# An antibody Fv against a Bradyrhizobium four helix bundle protein

Target, a four helix bundle protein from Bradyrhizobium: MEPKAASLNLRADDILEGAAAIAEFLFGSREHRRKVYYLAETSRLPVFRLGSVLCARKSVLAGFIKGQEKQPIRLLHLRAQIVALTGTIRQLEQAGFDTSETRHLVARRRAELKGMSRR

Starting Fv, each chain numbered sequentially: VH: EVQLVESGGGLVQPGGSLRLSCAASGFTISDYLMNWVRQAPGKGLEWVSYILRIEDRTYYADSVKGRFTISRDNAKNSLYLQMNSLRAEDTAVYYCARHGRIENEYYYTAPMLYWGQGTLVTVSS VL: DIVMTQSPLSLPVTPGEPASISCRSSQSLVFTSLLQFLDWYLQKPGQSPQLLIYLASNRASGVPDRFSGSGSGTDFTLKISRVEAEDVGVYYCMQPWDLHTFGQGTRLEIK

The two are predicted to dock like this:
Amino acid sequence: MEPKAASLNLRADDILEGAAAIAEFLFGSREHRRKVYYLAETSRLPVFRLGSVLCARKSVLAGFIKGQEKQPIRLLHLRAQIVALTGTIRQLEQAGFDTSETRHLVARRRAELKGMSRR
Amino acid sequence: EVQLVESGGGLVQPGGSLRLSCAASGFTISDYLMNWVRQAPGKGLEWVSYILRIEDRTYYADSVKGRFTISRDNAKNSLYLQMNSLRAEDTAVYYCARHGRIENEYYYTAPMLYWGQGTLVTVSS
Amino acid sequence: DIVMTQSPLSLPVTPGEPASISCRSSQSLVFTSLLQFLDWYLQKPGQSPQLLIYLASNRASGVPDRFSGSGSGTDFTLKISRVEAEDVGVYYCMQPWDLHTFGQGTRLEIK
Repeated sequence: MEPKAASLNLRADDILEGAAAIAEFLFGSREHRRKVYYLAETSRLPVFRLGSVLCARKSVLAGFIKGQEKQPIRLLHLRAQIVALTGTIRQLEQAGFDTSETRHLVARRRAELKGMSRR
Repeated sequence: EVQLVESGGGLVQPGGSLRLSCAASGFTISDYLMNWVRQAPGKGLEWVSYILRIEDRTYYADSVKGRFTISRDNAKNSLYLQMNSLRAEDTAVYYCARHGRIENEYYYTAPMLYWGQGTLVTVSS
Repeated sequence: DIVMTQSPLSLPVTPGEPASISCRSSQSLVFTSLLQFLDWYLQKPGQSPQLLIYLASNRASGVPDRFSGSGSGTDFTLKISRVEAEDVGVYYCMQPWDLHTFGQGTRLEIK
């Protein structure tokens, strides 16, 4: 059966309670709970707390993993930088300041982005 | 702007104790994952310990577990390594290191970006 | 514990020529196809370590594009397309997947 669209899953079996349960789901063993704490610290792993217990939904974790597979972290970072720098160029133009350095930075990011697409 | 300065190294006899400090400036130490990494003379890097921001959870390399304690003092903006029951093989330069910050919500892992200059600990009779 | 094994341990290189350093882990370092938990550090003579590459293939800020990282699973490679004199030092791979473990280091020297 195909997975349902991103509907809310309220079944009890969608909830993972505790870092060990999350580790078993993500890595195949409860022994890897240290990795869950590390990822919660150093990434956007979609966990939440109920009191002192880390929890997650299986469906949300699976969606997080799929999102990573569709677009590399660097690609998203470059796109965000280009948007921010382009906004800066508009502000500098409106104020009558030089934009050449900022335009150079945009060009570098766009070249890197294009290179990643062709590899 | 981000700086880490280790201190407290010195000469100590086997079985002795020593407390290392790492003074942080340019950031609030409690907001970051912090590490101790050591390097014996002429040898490679060896991870010693880190302390998580989440509940100040601490983790140690097997070689130091039970003898060393990592901690931090937010009022002094400093990281510490209490070293007890020192052995000759603990002789090393000790570095503190801070992980990077998640920027623009696109980072998924924050590596060790900032390192101090190190402080030398010598354990010998 | 995850063991990290580097080769070669010593790498003499003529300036302008490429260099390649291998790192192997005793366990897979993969979380997803995009998250390979392997970082590379350089320690230049007399200096503290500095980050070069994170997540196997991402250059840290300020690292020249002649440095590139690749690999997957348990086998990883750092390449320098054209070695310069300033690249001298010891290169370490490091896994942050289960605690932290460094490789033994590869000393790069100018021949």

All structures and binding outcomes here are computed, and none has been tested experimentally.

## Light-chain loops and CDR-H2

In CDR-L1, Phe31 packs against target Leu26, Phe27, Leu39 and Ile65; in CDR-L3, Asp98 forms a salt bridge with target Arg34. Is light Phe31Gln/Asp98Arg a predicted improvement or regression? A large regression. No reliable pose emerges, probably because a hydrophobic patch loses its aromatic partner, two arginines repel, or both.

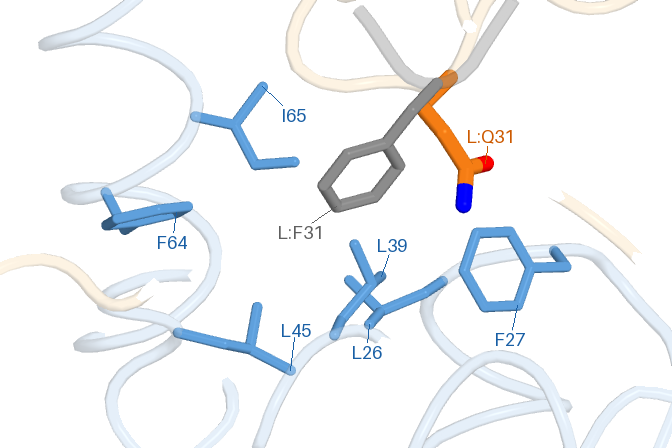
Light Phe31Gln overlaid on the parent pose near target Leu26, Phe27, Leu39 and Ile65, with old side chain gray, new orange and target blue. Each close-up shows one of several predicted models, with close polar atoms joined by dashes; only those that persist from model to model count as bonds in the text.

In CDR-H2, Leu52 touches target Tyr37 and Glu41, while Ile54 touches Ala40 and hydrogen-bonds to Glu41 through its backbone. How does heavy Leu52Met/Ile54Leu affect the modelled complex? It is stabilised, and this mutant becomes the parent sequence. Leu54 keeps those contacts, while Met52 and light Trp97 gain target Tyr38. Methionine's flexible reach may help, though neither substitution is tested alone.

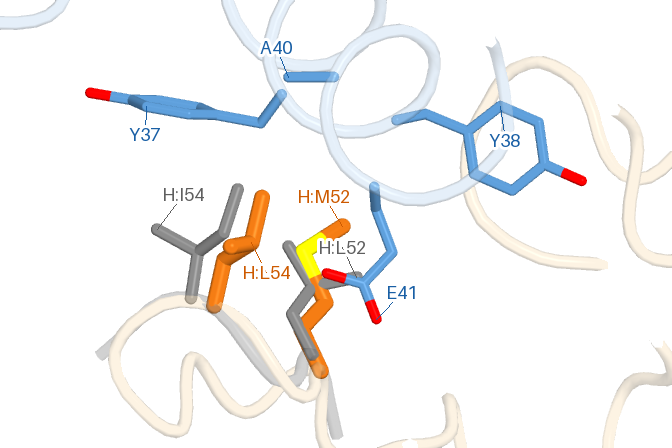
Heavy Leu52Met/Ile54Leu beside target Tyr37, Tyr38, Ala40 and Glu41.

Light Pro96 rests on target Tyr38, and light Leu99 on target Arg34. Does Pro96Trp/Leu99Trp impair predicted binding? Yes, severely. The model finds no convincing pose; two bulky indoles may overcrowd CDR-L3, which also loses proline's rigidity.

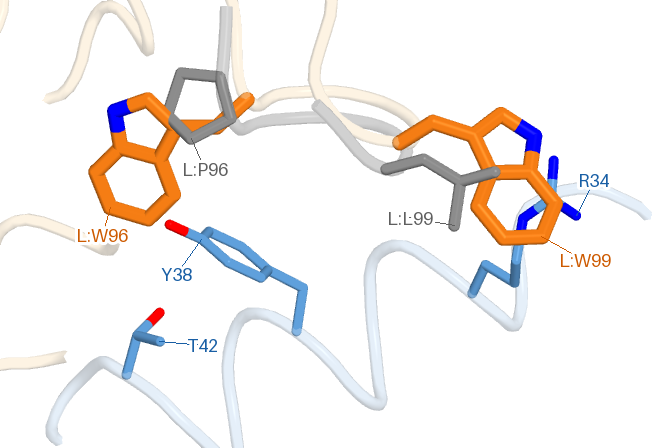
Light Pro96Trp/Leu99Trp overlaid on the parent pose near target Arg34, Tyr38 and Thr42.

Heavy Tyr108 contacts target Ser43, while light Trp97 spans target Phe27, Lys35, Tyr38 and Leu39. Does heavy Tyr108Leu/light Trp97Ala raise, lower or preserve predicted binding? It lowers it. The pose shifts, Leu108 only grazes the target, and Ala97 retains just Lys35. Losing broad aromatic packing is the likely cost.

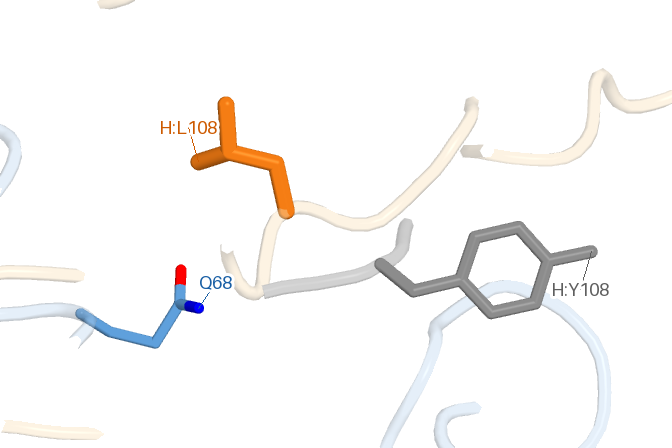
Heavy Tyr108Leu near target Gln68, with the parent overlaid on the new pose.

Light Trp97 covers that same patch, and its neighbour Asp98 pairs with target Arg34. Would Trp97Gln/Asp98Trp be expected to bind better or worse? Much worse, with no dependable pose. Moving the indole along one position apparently cannot replace the original packing and charge pairing.

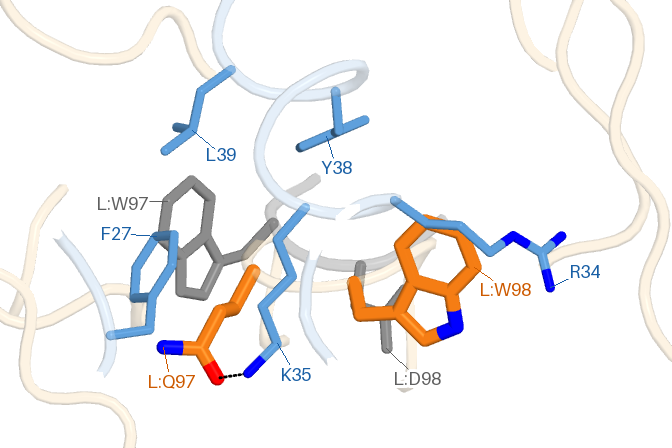
Light Trp97Gln/Asp98Trp with target Phe27, Arg34, Lys35, Tyr38 and Leu39.

## Around target Glu41 and Arg49

Heavy Leu33, in CDR-H1, packs against target Glu41; heavy Leu54 meets both Ala40 and Glu41. What does Leu33Ala/Leu54Phe do to the computed bound state? It destabilises it. Ala33 scarcely reaches Glu41, while Phe54 moves onto target Tyr37, Arg49 and Leu54. The pose shifts and heavy Arg53 loses its bond to the Glu41 backbone, suggesting that side-chain size matters here.

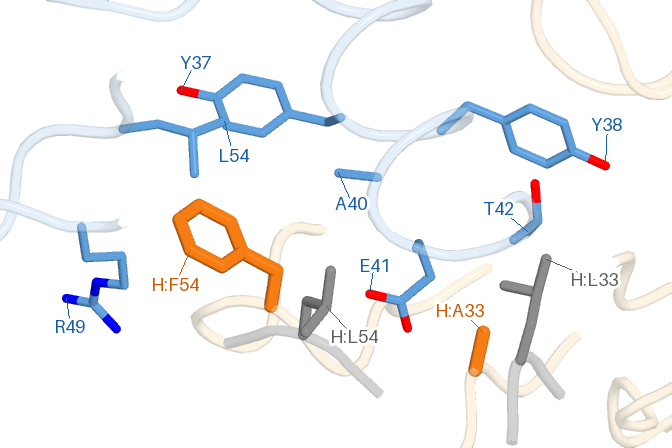
Heavy Leu33Ala/Leu54Phe near target Tyr37, Ala40, Glu41, Arg49 and Leu54.

Heavy Glu55 makes a salt bridge with target Arg49, whereas light framework Tyr54 has no steady contact. Does heavy Glu55Thr/light Tyr54Pro harm predicted binding? It does. Thr55 packs on target Tyr37 but cannot pair charges, and Pro54 stays off the target. Heavy Arg53 gains a salt bridge to target Glu41, apparently too little to offset the lost one or possible framework strain from proline.

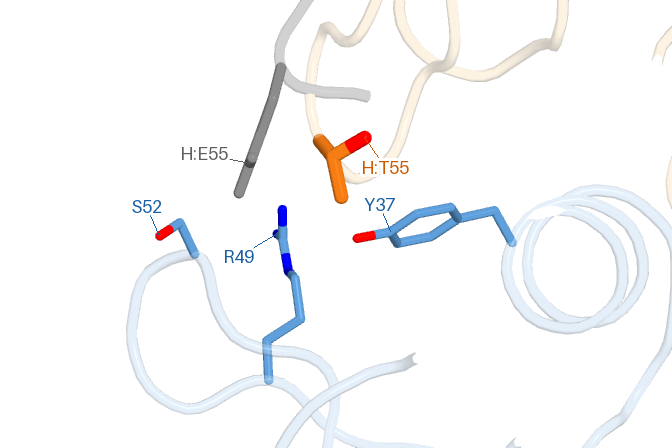
Heavy Glu55Thr near target Tyr37, Arg49 and Ser52.

## CDR-H3 and its neighbours

Heavy Tyr107 brushes target Gln68, and light His100 packs against target Tyr38. Does heavy Tyr107Gln/light His100Lys raise or lower predicted binding? It raises it, giving a new parent sequence. Gln107 makes no steady contact and Lys100 hardly touches Tyr38, so the benefit looks indirect. In a shifted pose, heavy Tyr50 and His99 pack on Tyr38 and heavy Arg53 forms a salt bridge with target Glu41, although some backbone hydrogen bonds disappear.

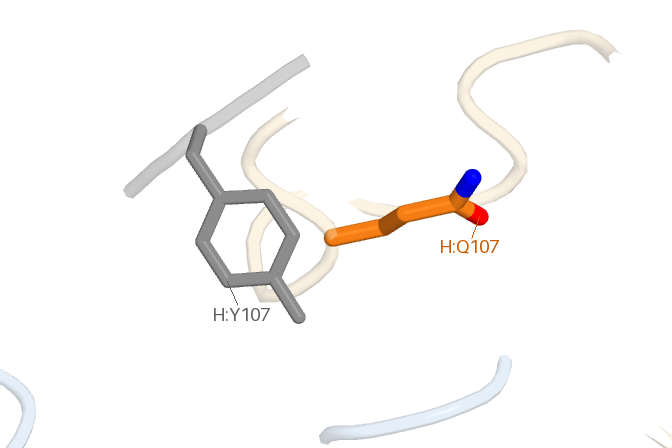
Heavy Tyr107Gln, with the parent overlaid on the new pose and no target residue close enough to draw.

Heavy Tyr50 now leans on target Tyr38, while heavy Asn104 skims target Ser117 and Arg119. Is Tyr50Val/Asn104Glu a step forward or back in predicted binding? A long step back, with no credible pose. Valine may be too short to support Tyr38, though glutamate's share cannot be separated.

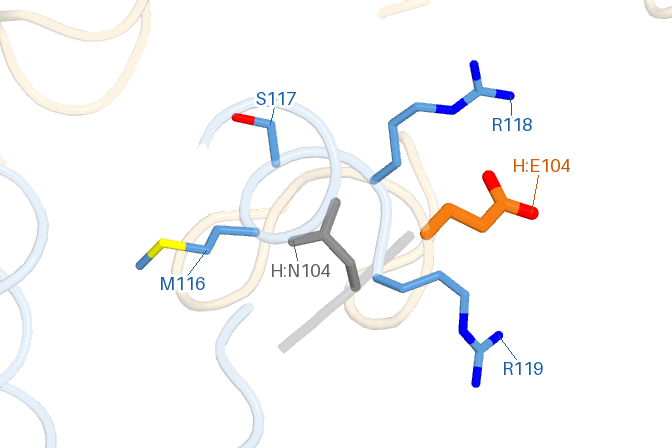
Heavy Asn104Glu overlaid on the parent pose near target Met116 through Arg119.

Heavy Asn104 sits at the interface's fringe, and light Leu34 packs against target Gln68 and Pro72. How does the modelled complex respond to heavy Asn104Asp/light Leu34Phe? It weakens. Asp104 finds no steady partner, Phe34 merely grazes target Gly67, and light Thr32 and Leu35 lose Gln68. The rigid ring may fit this helix poorly.

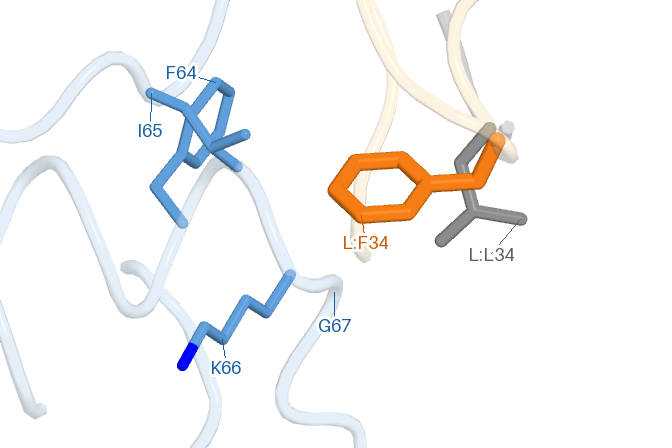
Light Leu34Phe near target Phe64 through Gly67, with the parent overlaid on the new pose.

Heavy Thr109 hydrogen-bonds to target Ser43 and the Thr42 backbone; light Thr32 touches target Ile65 and hydrogen-bonds to Gln68. Does heavy Thr109Gln/light Thr32Met impair predicted binding? Yes. The pose shifts, Gln109 keeps only the Ser43 bond, and Met32 trades its hydrogen bond for packing on target Leu26. Short hydroxyl side chains seem better matched to these polar partners.

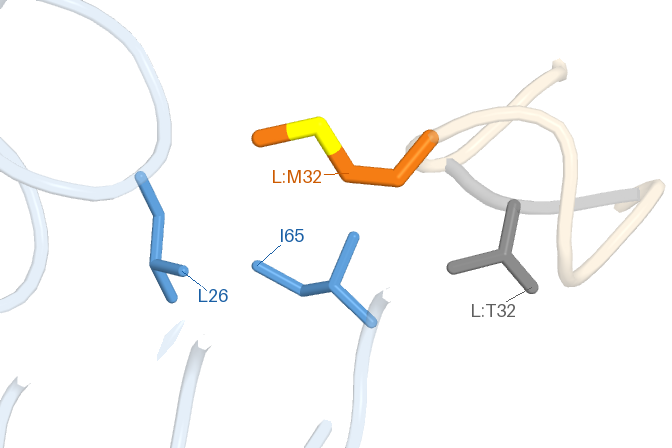
Light Thr32Met near target Leu26 and Ile65, with the parent overlaid on the new pose.

## The faces of target Gln68 and Tyr38

Light Leu35 contacts target Ser43 and Gln68, while light Asn58, in CDR-L2, has no steady contact. Does Leu35Met/Asn58Gln raise, lower or preserve predicted binding? It raises it, and the mutant becomes the parent sequence. Met35 keeps only Gln68 and Gln58 stays clear, so their own contacts do not explain the gain. New hydrogen bonds may: heavy Arg53 to the target Glu41 backbone, and heavy Thr109 to target Thr42.

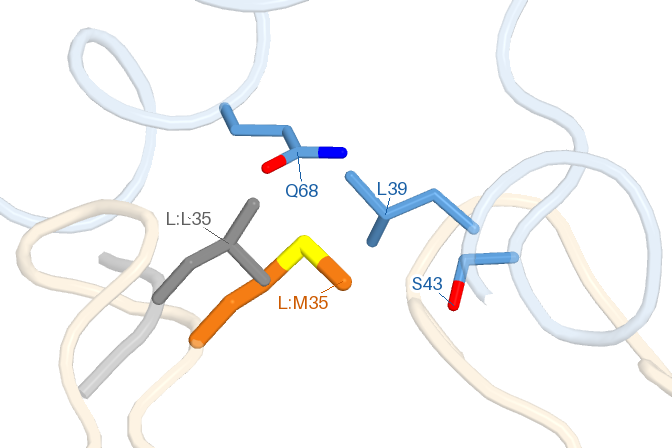
Light Leu35Met beside target Leu39, Ser43 and Gln68.

Heavy Met52 lies across target Tyr37, Tyr38 and Glu41, and light Pro96 also meets Tyr38. Is heavy Met52His/light Pro96Ile a predicted improvement or regression? A large regression. His52 loses Tyr38, Ile96 barely reaches it, and the shifted pose sheds both newly gained hydrogen bonds. Loosening Tyr38 from both chains plausibly unsettles the interface.

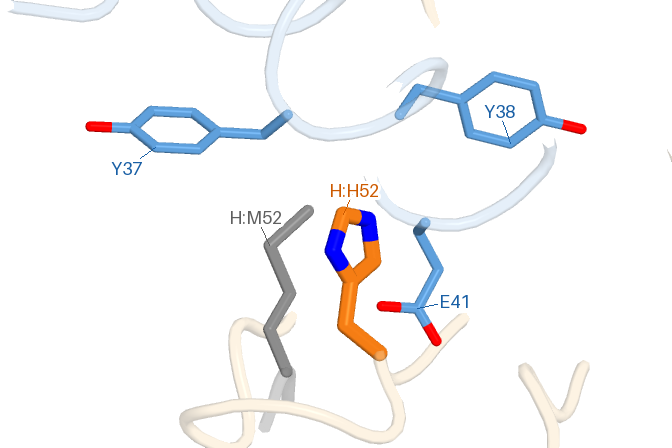
Heavy Met52His beside target Tyr37, Tyr38 and Glu41.

Light Leu34 covers target Gln68 and Pro72, with light Met35 also on Gln68. What does Leu34Gly/Met35Phe do to the computed bound state? It destabilises it. Phe35 retains Gln68, but Gly34 makes no steady contact and heavy Ile102 loses target Ser43. Together with the earlier Leu34Phe mutant, this hints that position 34 suits a medium aliphatic side chain.

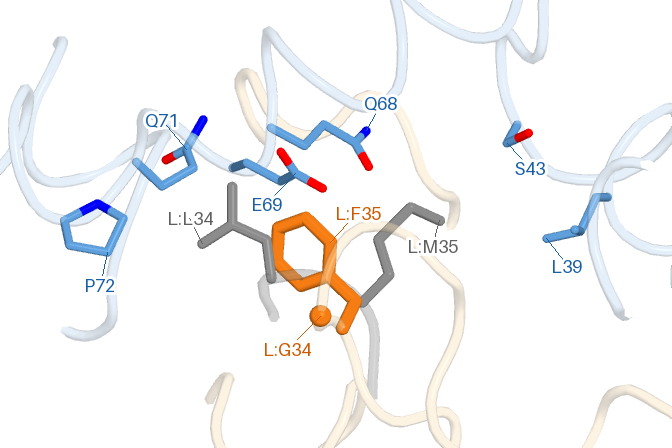
Light Leu34Gly/Met35Phe near target Leu39, Ser43, Gln68 and Pro72.

## What the target asks of a binder

The best design carries heavy Leu52Met/Ile54Leu/Tyr107Gln and light Leu35Met/Asn58Gln/His100Lys, and is predicted to bind far better than the start, with a confidently modelled interface.

Its sequence: VH: EVQLVESGGGLVQPGGSLRLSCAASGFTISDYLMNWVRQAPGKGLEWVSYIMRLEDRTYYADSVKGRFTISRDNAKNSLYLQMNSLRAEDTAVYYCARHGRIENEYQYTAPMLYWGQGTLVTVSS VL: DIVMTQSPLSLPVTPGEPASISCRSSQSLVFTSLMQFLDWYLQKPGQSPQLLIYLASQRASGVPDRFSGSGSGTDFTLKISRVEAEDVGVYYCMQPWDLKTFGQGTRLEIK

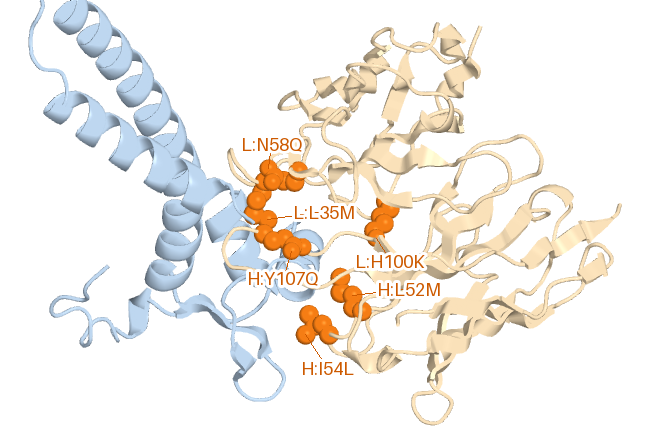
The final complex, with target pale blue, binder pale orange and substituted side chains as orange spheres.

Because substitutions come in pairs, individual preferences remain inferences. The predictions favor enclosing target Tyr38 with largely nonpolar side chains: heavy Leu33, Tyr50 and Met52, and light Phe37 and Pro96. They favor aromatics at light 31 and 97 over target Phe27 and Leu39, and leucine at heavy 54 and light 34.

Around that core, they favor complementary charges: light Asp98 for target Arg34, heavy Glu55 for target Arg49, and heavy Arg53 for target Glu41. Threonines at heavy 109 and light 32 supply hydrogen bonds to target Thr42, Ser43 and Gln68.

They disfavor removing those acids, stripping the contacting aromatics, or adding bulk at light 96 and 99. The predicted gains come from modest changes to aliphatic contacts and from substitutions at the margins that accompany new contacts elsewhere.